Interviewer: Which surface of the target, an ABM domain-containing protein from Meira miltonrushii, does this nanobody cover? Here are the sequences, numbered sequentially rather than by an antibody scheme.

Target: MSLGPNFLGKTPGPDSGPFSAVANITAKSESDLKEIMPLLLAVQKNANSNNEPDCTEYKVIQAHDDPLAIVVYEQYNSADALSFHYNQEDFQKFAKAAGEKTSVAHLRFYKHITQ

Starting nanobody: QVQLQESGGGLVQAGGSLRLSCAASGSTDNIFAVGWYRQAPGKEREFVAGILLALYKDYADSVKGRFTISRDNAKNTVYLQMNSLKPEDTAVYYCAVKKLASGGEFDFDEESMEYWGQGTQVTVSS

Co-folded model of the target and the binder:
């Protein structure tokens, strides 16, 4: 049995209820950030719109002590919503532009703690 | 439906560098994950590095800081830059991909990877 990779660990399954994702994104430089931030903000705008009704939160935030370090907090009602989000044109544009302009790009999924 | 071809392996001295390539052809739209795995003789295959959505990257602890995964947006090709190589890195290196399925089946384990290359040998001599 393989232990699997830490990054490529399991998400909630296809019938899972709401869950969150946290993306840690650090740009390589200020000029790289200036190029990718407008694209990321377009993703945020679309994700919070009626175009993605099952993305219930999408918030881009910047580290107080490191302007290059960005976190995106994301919430989805289901794995289908996540798949739909990744197929959005704005996300695809951002991901392709950012892939070579970041020194850190890490994603993790979180279950919601209740009770 | 996806064919993968690794290249760039070979013999290198400890401390040296190699760059592996994984070229994908066929039905390459919707590739969700590309991973590099390695298998030394008599050992189980292990995760080395992965890239999701052409953006998010992760590395096994044993290679962090030495290996870098990257993608050429124009060529359906993923690279593994391997620096500061050690004899312990000697293995057959495989690339594997998983496509983004509608319905949200997000199993990120290597056992869920759908298409595998044939492998390329990396040998690091002391």
């Amino acid at each position: 049995m393989s232990l699997g990779p830490n990054f490529l660990g399991k998400t909630p399954g296809p019938d899972s209820g709401p869950f969150s994702a946290v993306a840690n994104i650090t740009a390589k430089s200020e000029s790289d950030l200036k190029e990718i931030m407008p694209l990321l903000l377009a993703v945020q705008k679309n994700a919070n719109s009626n175009n993605e009704p099952d993305c219930t939160e999408y918030k881009v935030i910047q580290a107080h002590d490191d302007p290059l370090a960005i976190v995106v907090y994301e919430q989805y009602n289901s794995a289908d919503a996540l798949s739909f989000h990744y197929n959005q044109e704005d996300f695809q544009k951002f991901a392709k532009a950012a892939g070579e302009k970041t020194s850190v790009a890490h994603l993790r999924f979180y279950k919601h703690i209740t009770q | 439906q996806v064919q993968l071809q690794e290249s760039g392996g070979g013999l290198v001295q400890a401390g040296g560098s190699l760059r592996l390539s994984c070229a994908a052809s066929g039905s390459t739209d919707n590739i969700f994950a590309v991973g590099w795995y390695r298998q030394a003789p008599g050992k189980e295959r292990e995760f080395v590095a992965g890239i999701l959505l052409a953006l998010y990257k992760d590395y096994a602890d044993s290679v962090k800081g030495r290996f870098t995964i990257s993608r050429d947006n124009a060529k359906n090709t993923v690279y593994l830059q391997m620096n500061s190589l050690k004899p312990e890195d000697t293995a057959v290196y495989y690339c594997a991909v998983k496509k983004l399925a509608s319905g949200g089946e997000f199993d990120f384990d290597e056992e869920s990877m759908e298409y595998w290359g044939q492998g390329t040998q990396v040998t690091v001599s002391s």

Designer: CDR2 lies between the target's strands, around F7, I25 and A105 to L107, and a helical face carrying F94, A95 and A98. CDR3 reaches helical S83 and Y86 and the loop at T11. All structures and outcomes here are computed, not measured. Each mutant is compared with the parent, the best design so far.

Interviewer: How does Y56D, in CDR2, stack up against the parent?

Designer: Far behind in predicted binding. The tyrosine rests against target F7, A23, I25, A105, H106 and L107, whereas aspartate yields no reliable docked structure. This largely nonpolar patch probably tolerates a short, charged group poorly.

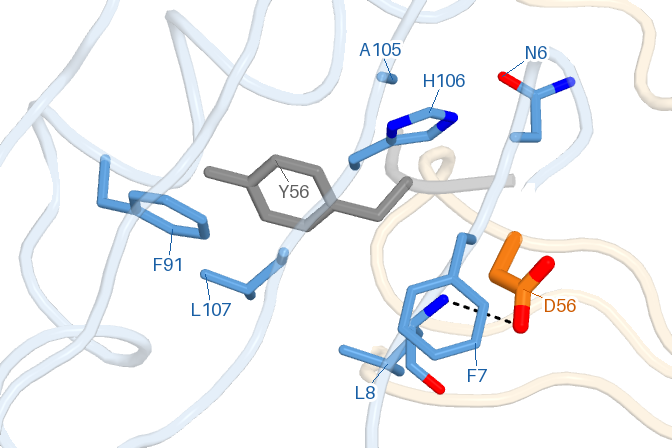
Y56D near target F7, A105 and L107, with the old side chain gray, the new orange and target residues blue. The close-ups each come from a single predicted structure, whose polar contacts are dashed; the text follows the consensus of the predictions, so the two can differ.

Interviewer: How does Y56S alter recognition?

Designer: Predicted recognition worsens sharply, again without a trustworthy binding arrangement. Serine is uncharged, so losing the ring's broad contact looks like the shared problem.

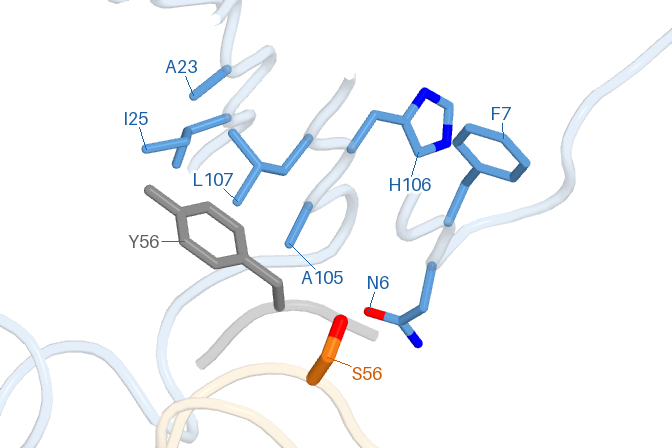
Y56S beside target F7, I25 and L107.

Interviewer: Does E105G, in CDR3, hurt binding?

Designer: No, it is predicted to help, and becomes the parent. Neither residue contacts the target steadily, but the nanobody shifts. Its K57 gains target N6 and L100 gains Y86, while F47 leaves P5 and L55 leaves F94 and A95. Glycine may let the loop settle differently.

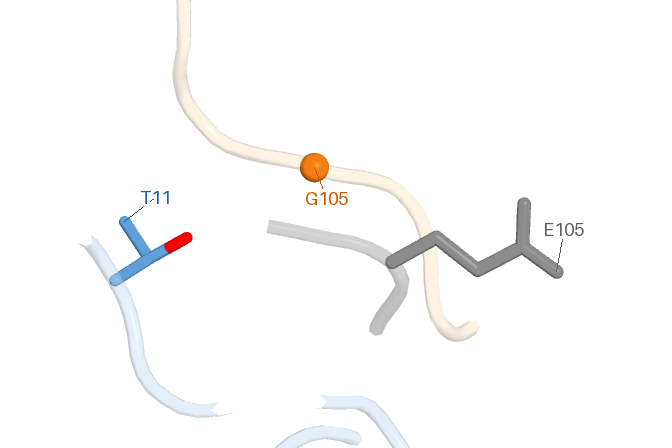
E105G with target T11.

Interviewer: How does L55I/K57T compare, in CDR2?

Designer: It falls behind in predicted binding. Isoleucine trades target A105 for A95. Threonine keeps N6 but loses lysine's salt bridge to target E100, a plausible cost, although the mutations aren't separated here.

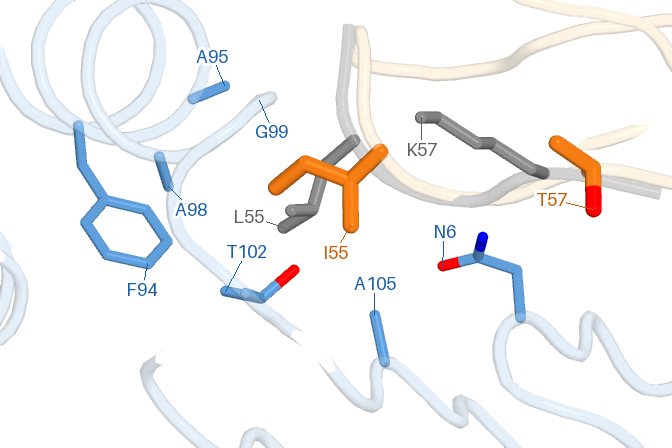
L55I/K57T near target N6, A95, A98 and A105.

Interviewer: What does L55G/G105R do to recognition?

Designer: Predicted recognition deteriorates badly, with no dependable complex. Glycine removes the side chain touching target A98 and A105, and arginine adds bulk and charge to CDR3. Either could be responsible.

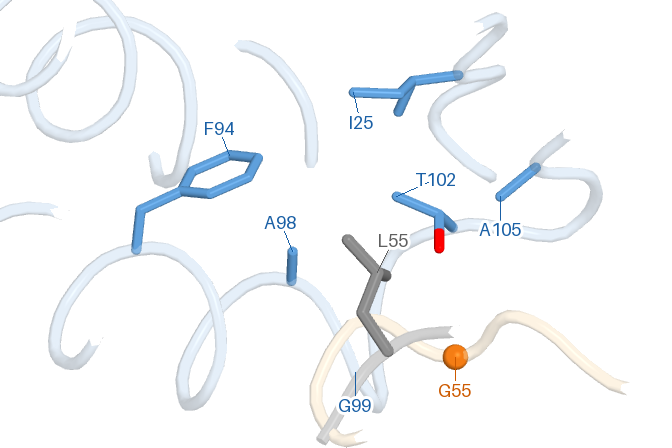
L55G near target F94, A98 and A105.

Interviewer: Does L55F hurt binding?

Designer: Yes, in the prediction. Phenylalanine keeps target A98 and A105 and adds I25, G99 and T102. More contact needn't mean better fit, and the ring may be too bulky here.

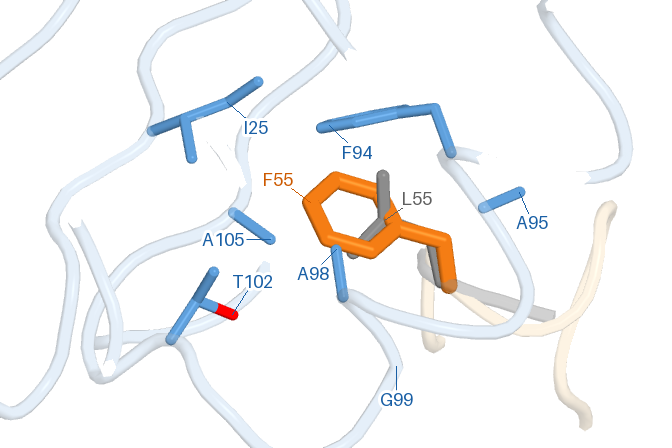
L55F among target I25, A98, G99, T102 and A105.

Interviewer: Where does L55I/Y56F stand?

Designer: Ahead in predicted binding, so both mutations carry forward. Isoleucine exchanges target A105 for F94 and A95, keeping A98. Phenylalanine retains the strand contacts and adds I25. Both suit nonpolar surroundings, but I can't divide the credit.

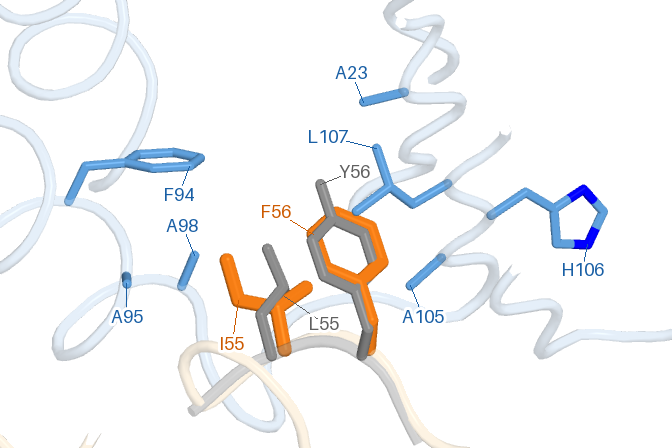
L55I/Y56F with target F94, A95, A98 and A105 to L107.

Interviewer: How does I55F/L100R affect recognition?

Designer: It is predicted to worsen greatly. The new ring reaches target I25 but loses F94, and binder F56 loses I25, suggesting competition for space. In CDR3, arginine only grazes target N87, which leucine rested against.

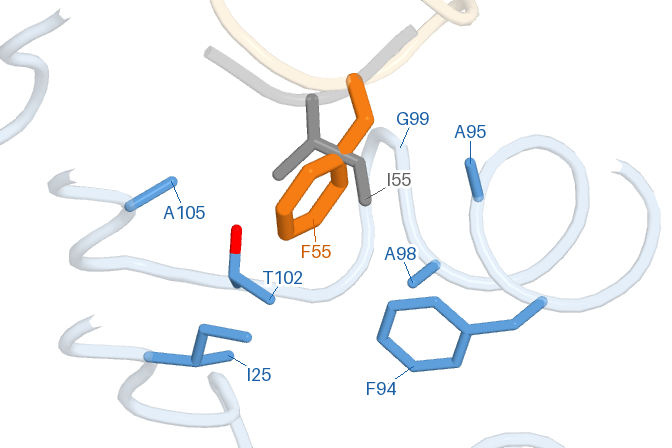
I55F near target I25, F94, A95 and A98.

Interviewer: Is N30R/F56L harmful to binding?

Designer: Yes, severely, by prediction. In CDR1, arginine swaps a faint touch on target Q92 for a hydrogen bond to N87's backbone. Leucine loses target I25, the nanobody moves, and its F32 leaves Y86. Losing the ring may matter, though arginine could contribute.

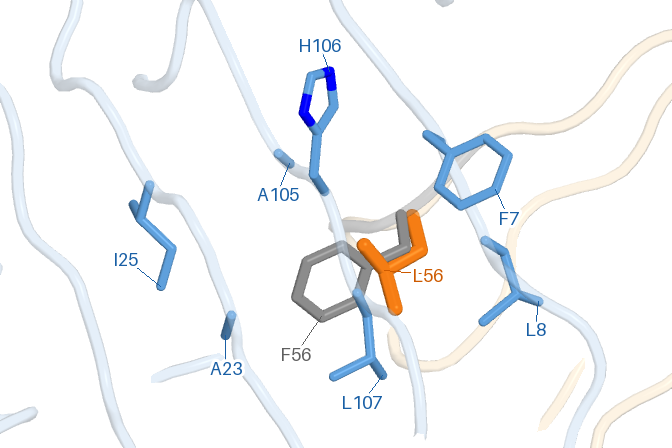
F56L near target I25 and A105 to L107.

Interviewer: How does G103R/G104M, in CDR3, measure up?

Designer: Roughly level in predicted binding, so the parent stays. Arginine forms a salt bridge with target D80, replacing glycine's backbone hydrogen bond to S83, and methionine finds no steady partner. The exchange may simply balance out.

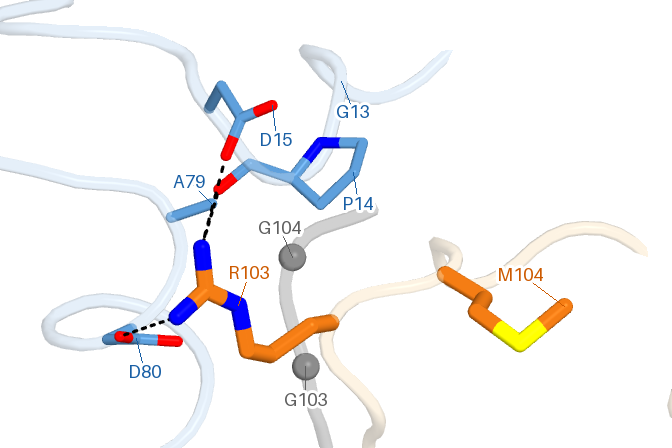
G103R/G104M beside target P14, A79 and D80.

Interviewer: How does L52F/G104A change recognition?

Designer: Predicted recognition drops steeply. In CDR2, phenylalanine contacts target L107 instead of L8, while alanine loses glycine's light contacts in CDR3. The nanobody shifts, its F32 leaving Y86 and K57 leaving N6. The larger ring may be pushing it aside.

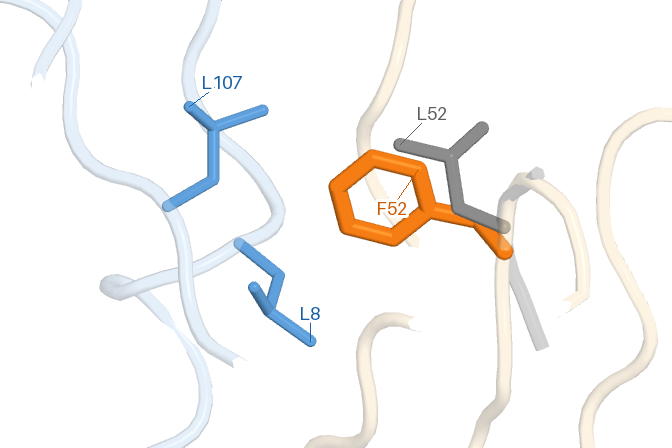
L52F with target L8 and L107.

Interviewer: Does L53N/L100K hurt binding?

Designer: No, predicted binding improves, and this becomes the parent. In CDR2, asparagine lies against target Y86 and F91 just as leucine does, while lysine only brushes N87. Binder N30 gains target Q92, but other contacts disappear, so contacts don't readily explain the gain.

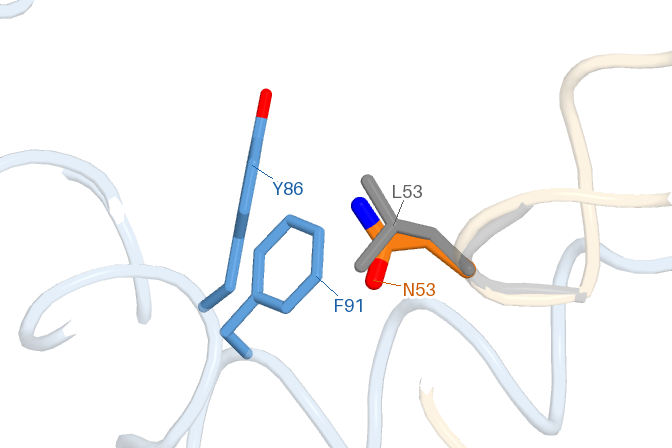
L53N against target Y86 and F91.

Interviewer: How does A54G/A101P fare?

Designer: It trails far behind in predicted binding, and the nanobody repositions. In CDR2, glycine loses alanine's contact with target A95. In CDR3, A101 nestles against target S83 and Y86 and hydrogen-bonds through its backbone to N87. Proline merely skims S83, perhaps partly because it lacks a backbone NH.

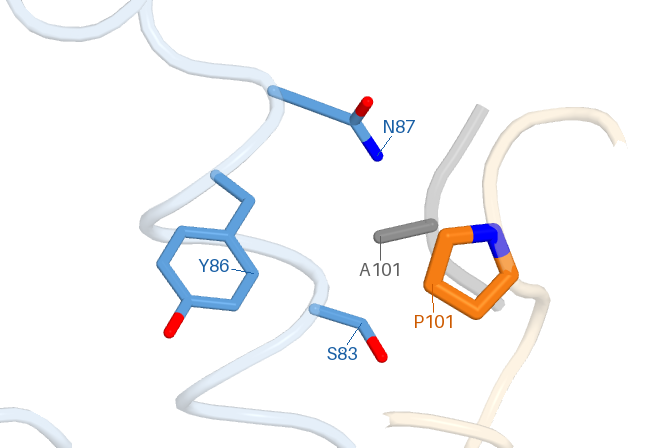
A101P near target S83, Y86 and N87.

Interviewer: How does D58S, in CDR2, alter recognition?

Designer: Predicted recognition is about unchanged, and the parent stays. Both residues touch target L8, suggesting the charge matters little.

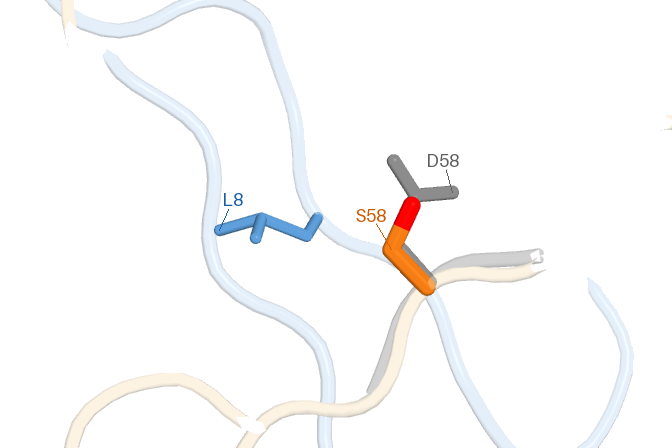
D58S beside target L8.

Interviewer: Does S102K, in CDR3, cost any binding?

Designer: Yes, it is predicted to. A slight touch on target S83 becomes a backbone hydrogen bond, and binder F106 gains contacts. However, binder G105 loses its backbone hydrogen bond to target P12, which may outweigh those gains.

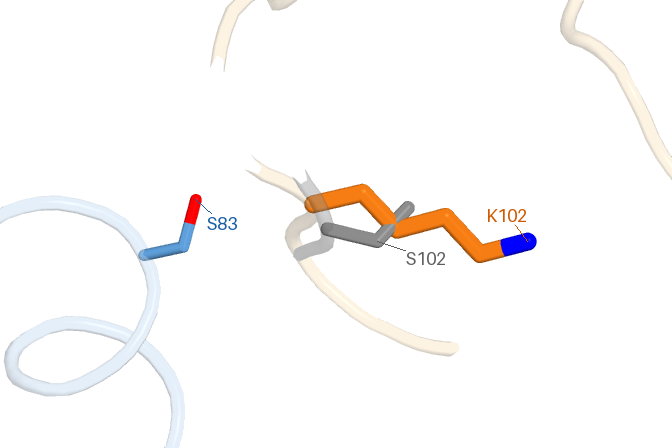
S102K beside target S83.

Interviewer: How does A101Q/G104S stack up?

Designer: Far behind in predicted binding. Glutamine loses target Y86 and N87, serine only grazes the loop around P14, and binder G105's bond to P12 disappears again. Alanine's snug spot may not accommodate anything larger, though serine could share the blame.

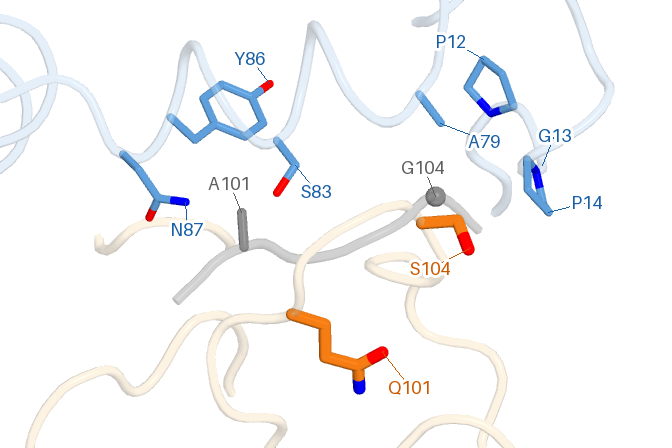
A101Q/G104S with target P12, P14, S83, Y86 and N87.

Interviewer: Which design comes out best overall?

Designer: The one carrying L53N/L55I/Y56F/L100K/E105G. Its predicted binding is far better than the starting nanobody's, with a confidently modelled interface.

Its sequence: QVQLQESGGGLVQAGGSLRLSCAASGSTDNIFAVGWYRQAPGKEREFVAGILNAIFKDYADSVKGRFTISRDNAKNTVYLQMNSLKPEDTAVYYCAVKKKASGGGFDFDEESMEYWGQGTQVTVSS

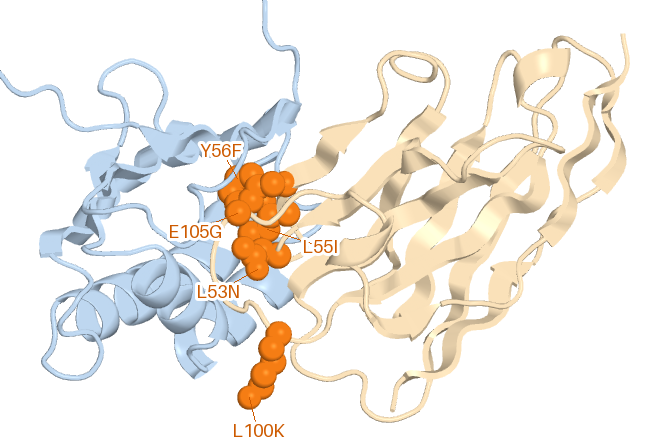
The final complex, target pale blue and binder pale orange, with side chains differing from the start as orange spheres.

Interviewer: What does this target want from a binder?

Designer: The predictions favor a nonpolar CDR2 core: an aromatic ring at binder 56 against target I25 and A105 to L107, and a branched aliphatic side chain at 55 against F94, A95 and A98. Alongside, binder K57 pairs with target E100, while 58 accepts either aspartate or serine.

In CDR3, they favor alanine at 101 and glycine at 105, in a loop whose backbone hydrogen-bonds to target T11, P12, S83 and N87. They disfavor small polar residues at binder 56, phenylalanine at 55 and lysine at 102. Enlarging 52 or 101 also looks risky, though that evidence comes only from paired mutations.